# Mutations in a minibinder against the endodeoxyribonuclease RuvC

The binder covered an exposed β-strand and the face of an adjoining helix on RuvC, a crossover junction endodeoxyribonuclease from an unclassified member of Candidatus Omnitrophota. All structures and binding effects described here were computed, not measured.

Target sequence: MGVDPGLNATGYGLLEIGSGRLRLVAAGDIRPPRHEPLEERLGIIRDALSDLIVRHHPDTVVLEKLFTHHAHVTTAALMGHARGAACLAARDHGLPLAEYPPTQVKKSLTGRGHATKDQVARMVGQRLGVPGADWSADASDALALAIVHAHTASQNRRLPVGVVR

Starting binder, 76 residues: GPLAEAAAEFRRRAADPGELFVELVVRDPRSGIRFTFIKFPDGQVVLQFEKNGLRVNFYSDDPEDVIAYALAVAAD

Structure prediction before any mutation:
């Protein structure tokens, strides 16, 4: 399950690999009410991610690796809070975390280390066979994480057992 | 109830090869959840709903999967 953390909106994307193909299972976002206190908003994010894990049984939670050039400490802190909720949801279900740098995700998907949200959304839709999907940017970014992880995990599964050397 | 009736209608229309695009919206009065059932021309089916701030798009090739998901969510 790819997760794009944000206190106002957390994107998620769920894929499966069948017959060497990626299949879209679920995607969307989590939007806690802004009037709720921080601890309640984090609870909503954690509970929603837990519900998705229980329903869909992903084997991994996938995050973007934190490399920040933020001019705003507050924005970085709010993302860190939502990211923590995602980590706790993964821990509660015994799921491993996988992390990918943002430049690796964009380069793997578009061939460039810099891509607009619209370019990411189009390539995600094309890669998954659902062109013109009307996902939020947060959902598209979460799906991009899931695609990169599924590709990496698929390559590792192609190695024969005991042929490390 | 209204959700069960909408699910039956979606099952019927999704199975009809003459219907290339299907969209059914129903509000389940017991849960208060608004469910959207969609069939696309390629046979992909989608369930959309929102509950407690979680917005879901669930994708399948089988109309029964989206019907079962909606019924399970509504029974929660």
């Amino acid at each position: 399950m790819g997760v794009d953390p944000g206190l106002n909106a957390t994107g998620y994307g769920l894929l499966e690999i069948g017959s060497g193909r990626l299949r879209l299972v679920a995607a969307g976002d989590i939007r806690p009410p802004r009037h709720e206190p921080l601890e309640e908003r984090l609870g909503i994010i954690r509970d929603a991610l837990s519900d998705l894990i229980v329903r869909h049984h992903p084997d991994t939670v996938v995050l973007e690796k934190l490399f920040t050039h933020h001019a705003h400490v507050t924005t970085a802190a709010l993302m860190g809070h939502a990211r923590g909720a995602a980590c706790l949801a993964a821990r509660d279900h015994g799921l491993p975390l996988a992390e990918y740098p943002p430049t690796q995700v964009k380069k793997s998907l578009t061939g460039r280390g810099h891509a607009t949200k619209d370019q990411v959304a189009r390539m995600v839709g094309q890669r998954l066979g659902v062109p013109g999907a009307d996902w939020s940017a947060d959902a598209s970014d979460a799906l991009a994480l899931a695609i990169v992880h599924a590709h990496t995990a698929s390559q590792n599964r192609r190695l024969p057992v005991g042929v490390v050397r | 109830g209204p959700l069960a009736e909408a699910a039956a209608e979606f099952r019927r229309r999704a199975a009809d090869p003459g219907e290339l695009f299907v969209e059914l919206v129903v509000r389940d009065p017991r849960s208060g959840i608004r469910f959207t059932f969609i069939k696309f021309p390629d046979g992909q089916v989608v369930l959309q709903f929102e509950k407690n701030g979680l917005r879901v798009n669930f994708y399948s090739d089988d109309p029964e999967d989206v019907i079962a998901y909606a019924l399970a969510v509504a029974a929660d």

The binder's fourth strand and the preceding loop formed backbone hydrogen bonds with target Val25, Ala27, Asp29 and Arg31. Its second helix lay against target Arg55 and His56.

1. The first candidate carried Ala72Leu, and predicted affinity fell sharply relative to the starting design. Ala72, in the binder's second helix, had only grazed target Arg55. With leucine, the binder could not be placed reliably, perhaps because the position lacked room for a larger side chain.

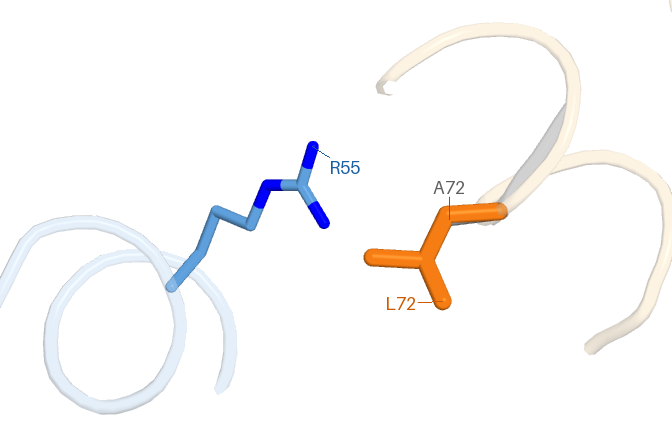
Ala72Leu overlaid on the earlier pose near target Arg55, with the old side chain gray, the new one orange and the target residue blue. In every panel, a dashed line is a polar contact in that particular model; the description keeps to bonds found in a majority of the models.

2. As a variant of the starting design, Ala68Pro was predicted to be a much weaker binder. Binder Ala68 had also made only marginal contact with target Arg55, yet no dependable complex emerged. Proline lacks an amide hydrogen and probably disrupted the second helix.

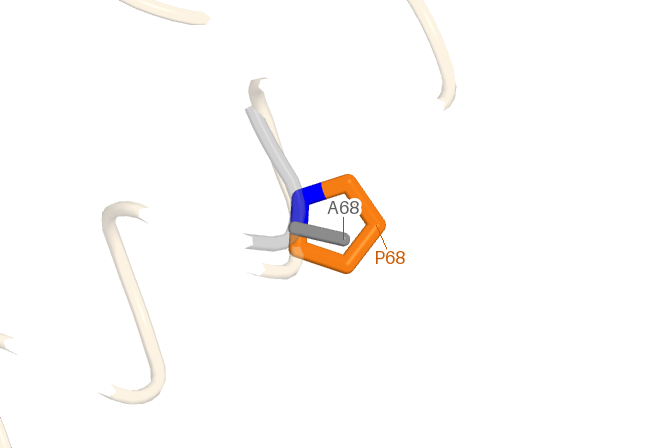
Ala68Pro overlaid on the earlier pose, with no target residue close enough to draw.

3. When Val56Trp was introduced, modelled binding was greatly weakened. Val56, in the binder's fourth strand, had lightly touched target Tyr12 and Ala27. The candidate had no well-defined binding mode, suggesting that the bulky indole did not fit beside the paired strands.

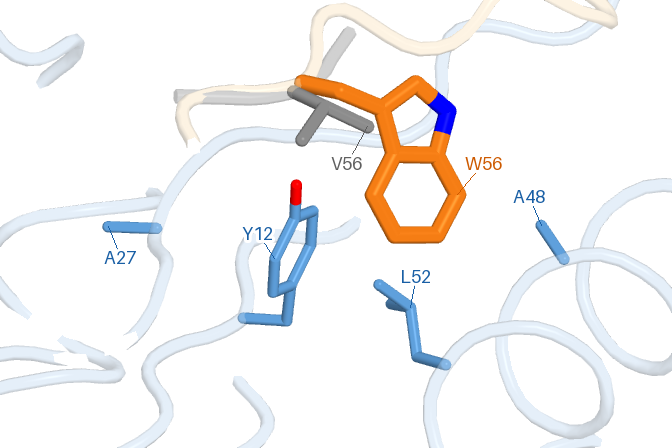
Val56Trp overlaid on the earlier pose, with target Tyr12, Ala27, Ala48 and Leu52.

4. With Leu54Ile on the binder, computed affinity dropped steeply. Leu54 had reached from the fourth strand into a hydrophobic patch formed by target Tyr12, Ala48 and Leu52, whereas isoleucine left the docking uncertain. Because the two residues share size and hydrophobicity, branching next to the backbone may have spoiled the fit.

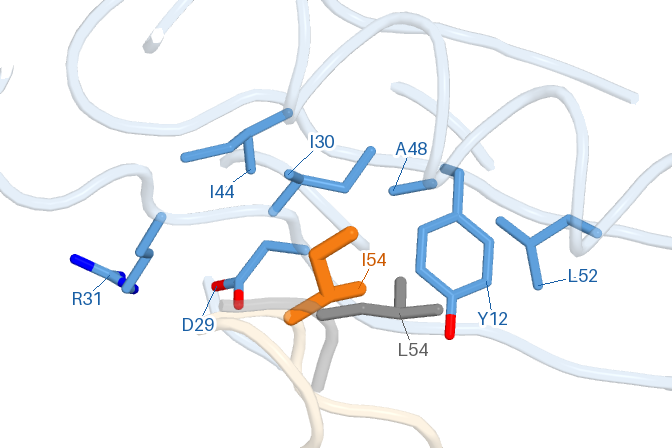
Leu54Ile overlaid on the earlier pose, with target residues including Tyr12, Ala48 and Leu52.

5. The Tyr69Phe candidate was a far weaker predicted binder than the starting design. Tyr69, in the binder's second helix, had rested against target Arg55 and His56, and without its hydroxyl no reliable arrangement was found. A polar role was plausible, but the starting contacts did not explain so large a loss.

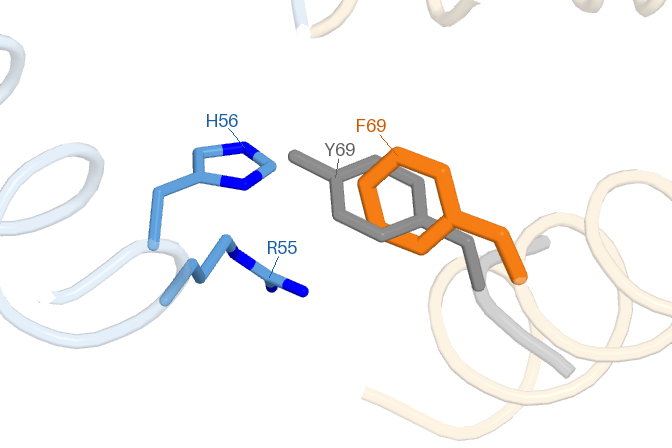
Tyr69Phe, with target Arg55 and His56.

6. When Arg55Phe was introduced into the binder's fourth strand, predicted binding was severely weakened. The arginine had made backbone hydrogen bonds with target Tyr12 and Asp29, formed a salt bridge with Asp29, and lain against target Arg31 despite their like charges. Phenylalanine gave no convincing complex, possibly because the salt bridge had helped hold the strands in register.

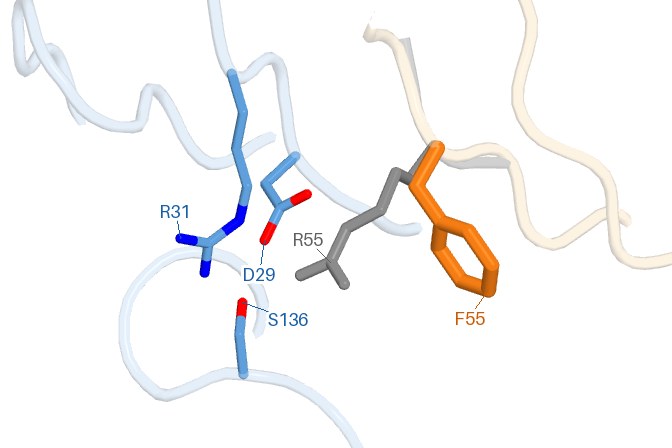
Binder Arg55Phe overlaid on the earlier pose, with target Asp29, Arg31 and Ser136.

7. With Tyr59Phe on the binder, predicted affinity roughly matched that of the starting design. This fourth-strand position kept its packing against target Leu24, Val25 and Ala26 and its backbone bond to Val25. A hydrogen bond to target Trp135 gave way to packing, so the ring appeared to matter more than the hydroxyl. The mutation was not retained.

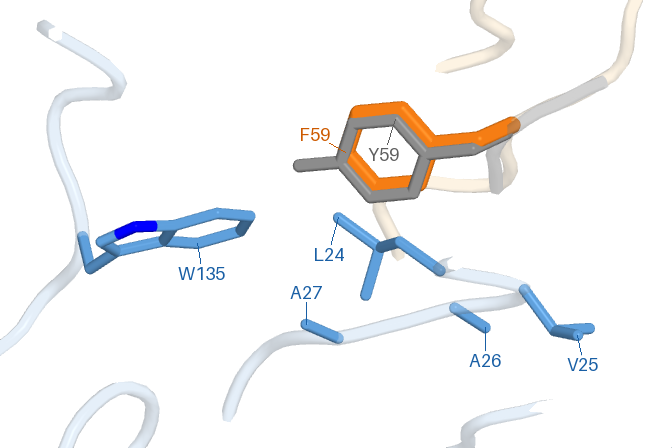
Tyr59Phe, with target Leu24, Val25, Ala26, Ala27 and Trp135.

8. As a variant of the starting design, Phe49Tyr was predicted to be a stronger binder. Phe49, in the binder's third strand, had made no persistent target contact, whereas tyrosine just reached target Asp51 and Arg55. Its hydroxyl may have suited these charged helix residues, although the contacts were light and binder Asp76 also came near the like charge of target Asp51. This candidate became the best design so far.

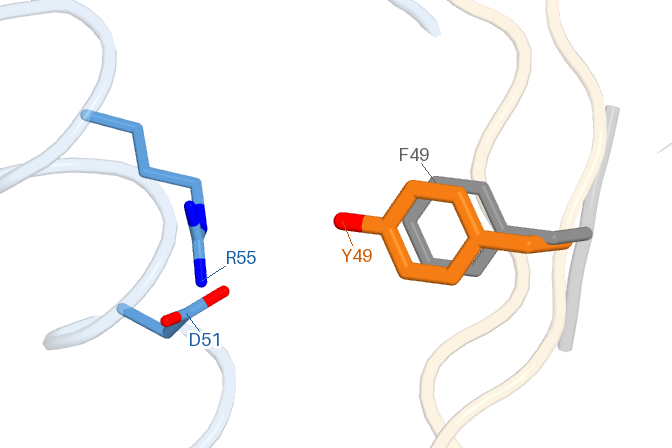
Phe49Tyr, with target Asp51 and Arg55.

9. When Leu54Arg was introduced into the best design so far, computed binding deteriorated greatly. Leucine had packed against target Tyr12, Ala48 and Leu52, and with arginine the binder's placement was unresolved. Burying a charge there was probably costly, and the isoleucine result suggested that shape mattered too.

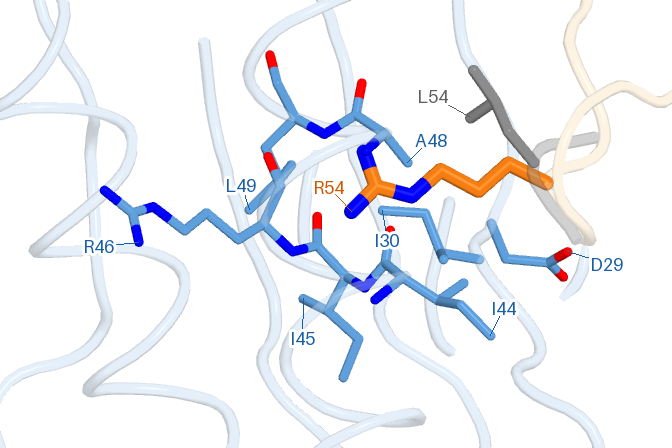
Leu54Arg overlaid on the earlier pose, with target residues including Ile30, Ile44 and Ala48.

10. With Gly53Tyr on the binder, predicted affinity increased. This loop position kept its backbone hydrogen bond to target Arg31, and the new ring settled against target Pro33 and Ile44. The gain probably came from covering nonpolar surface that glycine could not reach. Gly53Tyr was carried forward alongside Phe49Tyr.

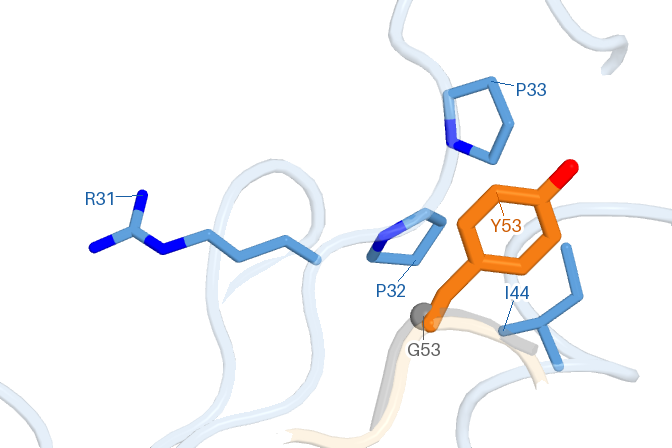
Gly53Tyr, with target Arg31, Pro32, Pro33 and Ile44.

11. As a variant of the best design so far, Ala72Ser was predicted to bind about equally well. A glancing contact between the second helix and target Arg55 became a hydrogen bond, whose benefit may have been offset by desolvation. Together with the leucine result, this suggested a preference for small residues. Alanine was retained.

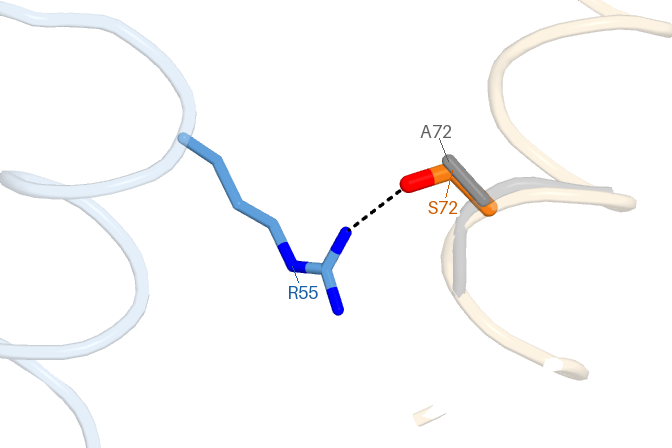
Ala72Ser, with target Arg55.

12. When Ala15Gly was introduced, modelled binding was essentially unchanged. Neither residue at this position in the binder's first helix made lasting contact with the target, which probably explained the tolerance. The mutation was not kept.

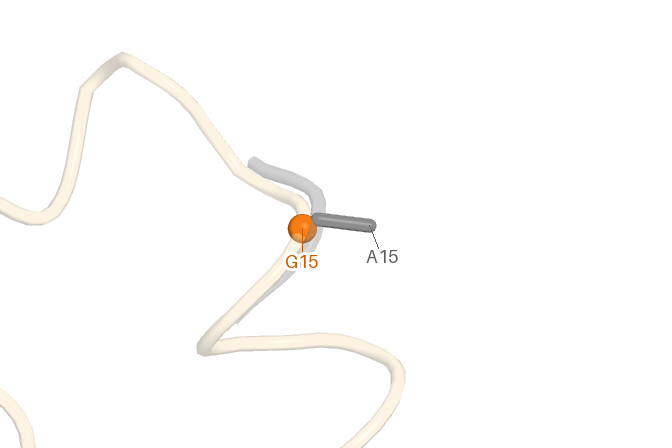
Ala15Gly, with no target residue close enough to draw.

13. With Tyr53Leu on the binder, predicted affinity decreased relative to the best design so far. Leucine preserved the loop's backbone bond to target Arg31 and still met target Pro33 and Ile44, but elsewhere binder Val73 lost its packing against target Arg55. Either that loss or a poorer fit than the flat ring offered could have contributed. Tyrosine was retained.

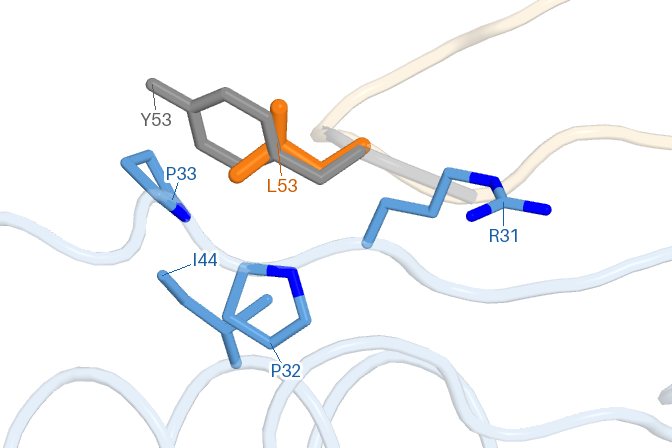
Tyr53Leu, with target Arg31, Pro32, Pro33 and Ile44.

14. The Gln44Thr candidate was predicted to be about as effective a binder as the best design so far. Gln44, in the binder's third strand, had brushed target Val130, whereas threonine had no consistent partner. Binder Tyr59 also lost its packing against target Ala26. Neither contact appeared decisive, and the mutation was not adopted.

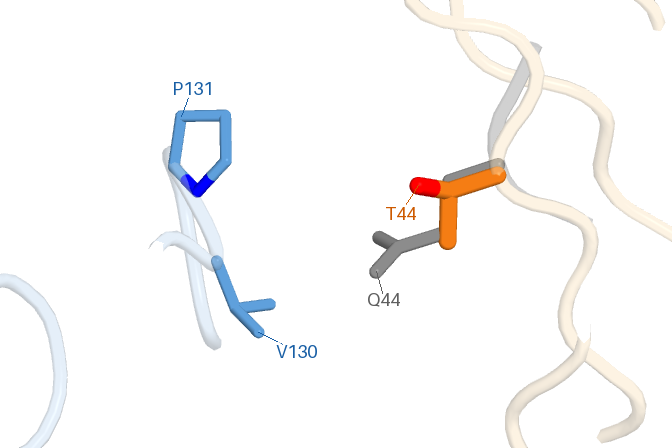
Gln44Thr, with target Val130 and Pro131.

15. When Gln44Lys was introduced, computed binding remained much the same. Lysine exchanged the faint contact with target Val130 for one with target Gly129. Like the threonine result, this suggested a peripheral position, and glutamine was kept.

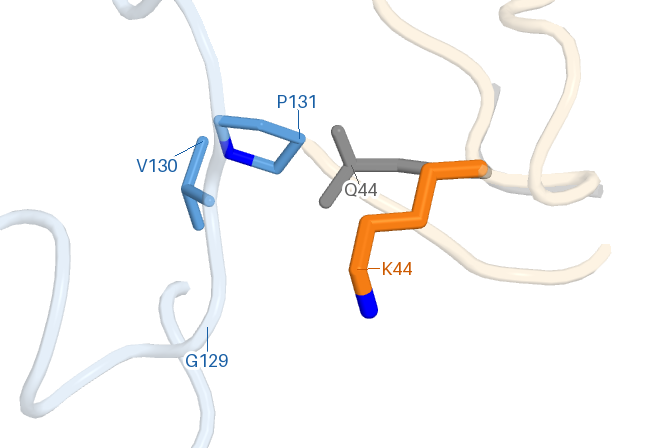
Gln44Lys, with target Gly129, Val130 and Pro131.

The best design overall combined Phe49Tyr and Gly53Tyr. It was predicted to bind far better than the starting design, and its interface was modelled with confidence.

Final binder: GPLAEAAAEFRRRAADPGELFVELVVRDPRSGIRFTFIKFPDGQVVLQYEKNYLRVNFYSDDPEDVIAYALAVAAD

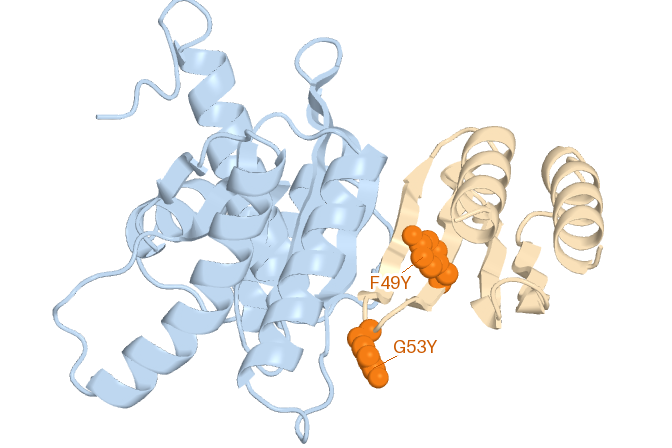
The final complex, with the target pale blue, the binder pale orange and the side chains from Phe49Tyr and Gly53Tyr as orange spheres.

The predictions favored a binder strand paired with the target backbone between Val25 and Arg31, through binder positions 53, 55, 57 and 59. Along this binder segment, they favored tyrosine at 53 over target Pro33 and Ile44, leucine at 54 in the hydrophobic patch, and arginine at 55 opposite target Asp29. Either tyrosine or phenylalanine served at 59. Binder Asn57 bonded to the backbone of target Ala27, and binder Phe58 packed against target Val25 and His56, but neither was varied.

Against the target helix, the predictions favored tyrosine at binder positions 49 and 69 and a small residue at 72. In the final model, binder Tyr69 hydrogen-bonded to target His56, while binder Val73 and Asp76 engaged target Arg55 through packing and a salt bridge, respectively. The predictions disfavored bulky replacements at binder positions 56 and 72, proline at 68, β-branching or positive charge at 54, phenylalanine at 55, and removal of the hydroxyl at 69.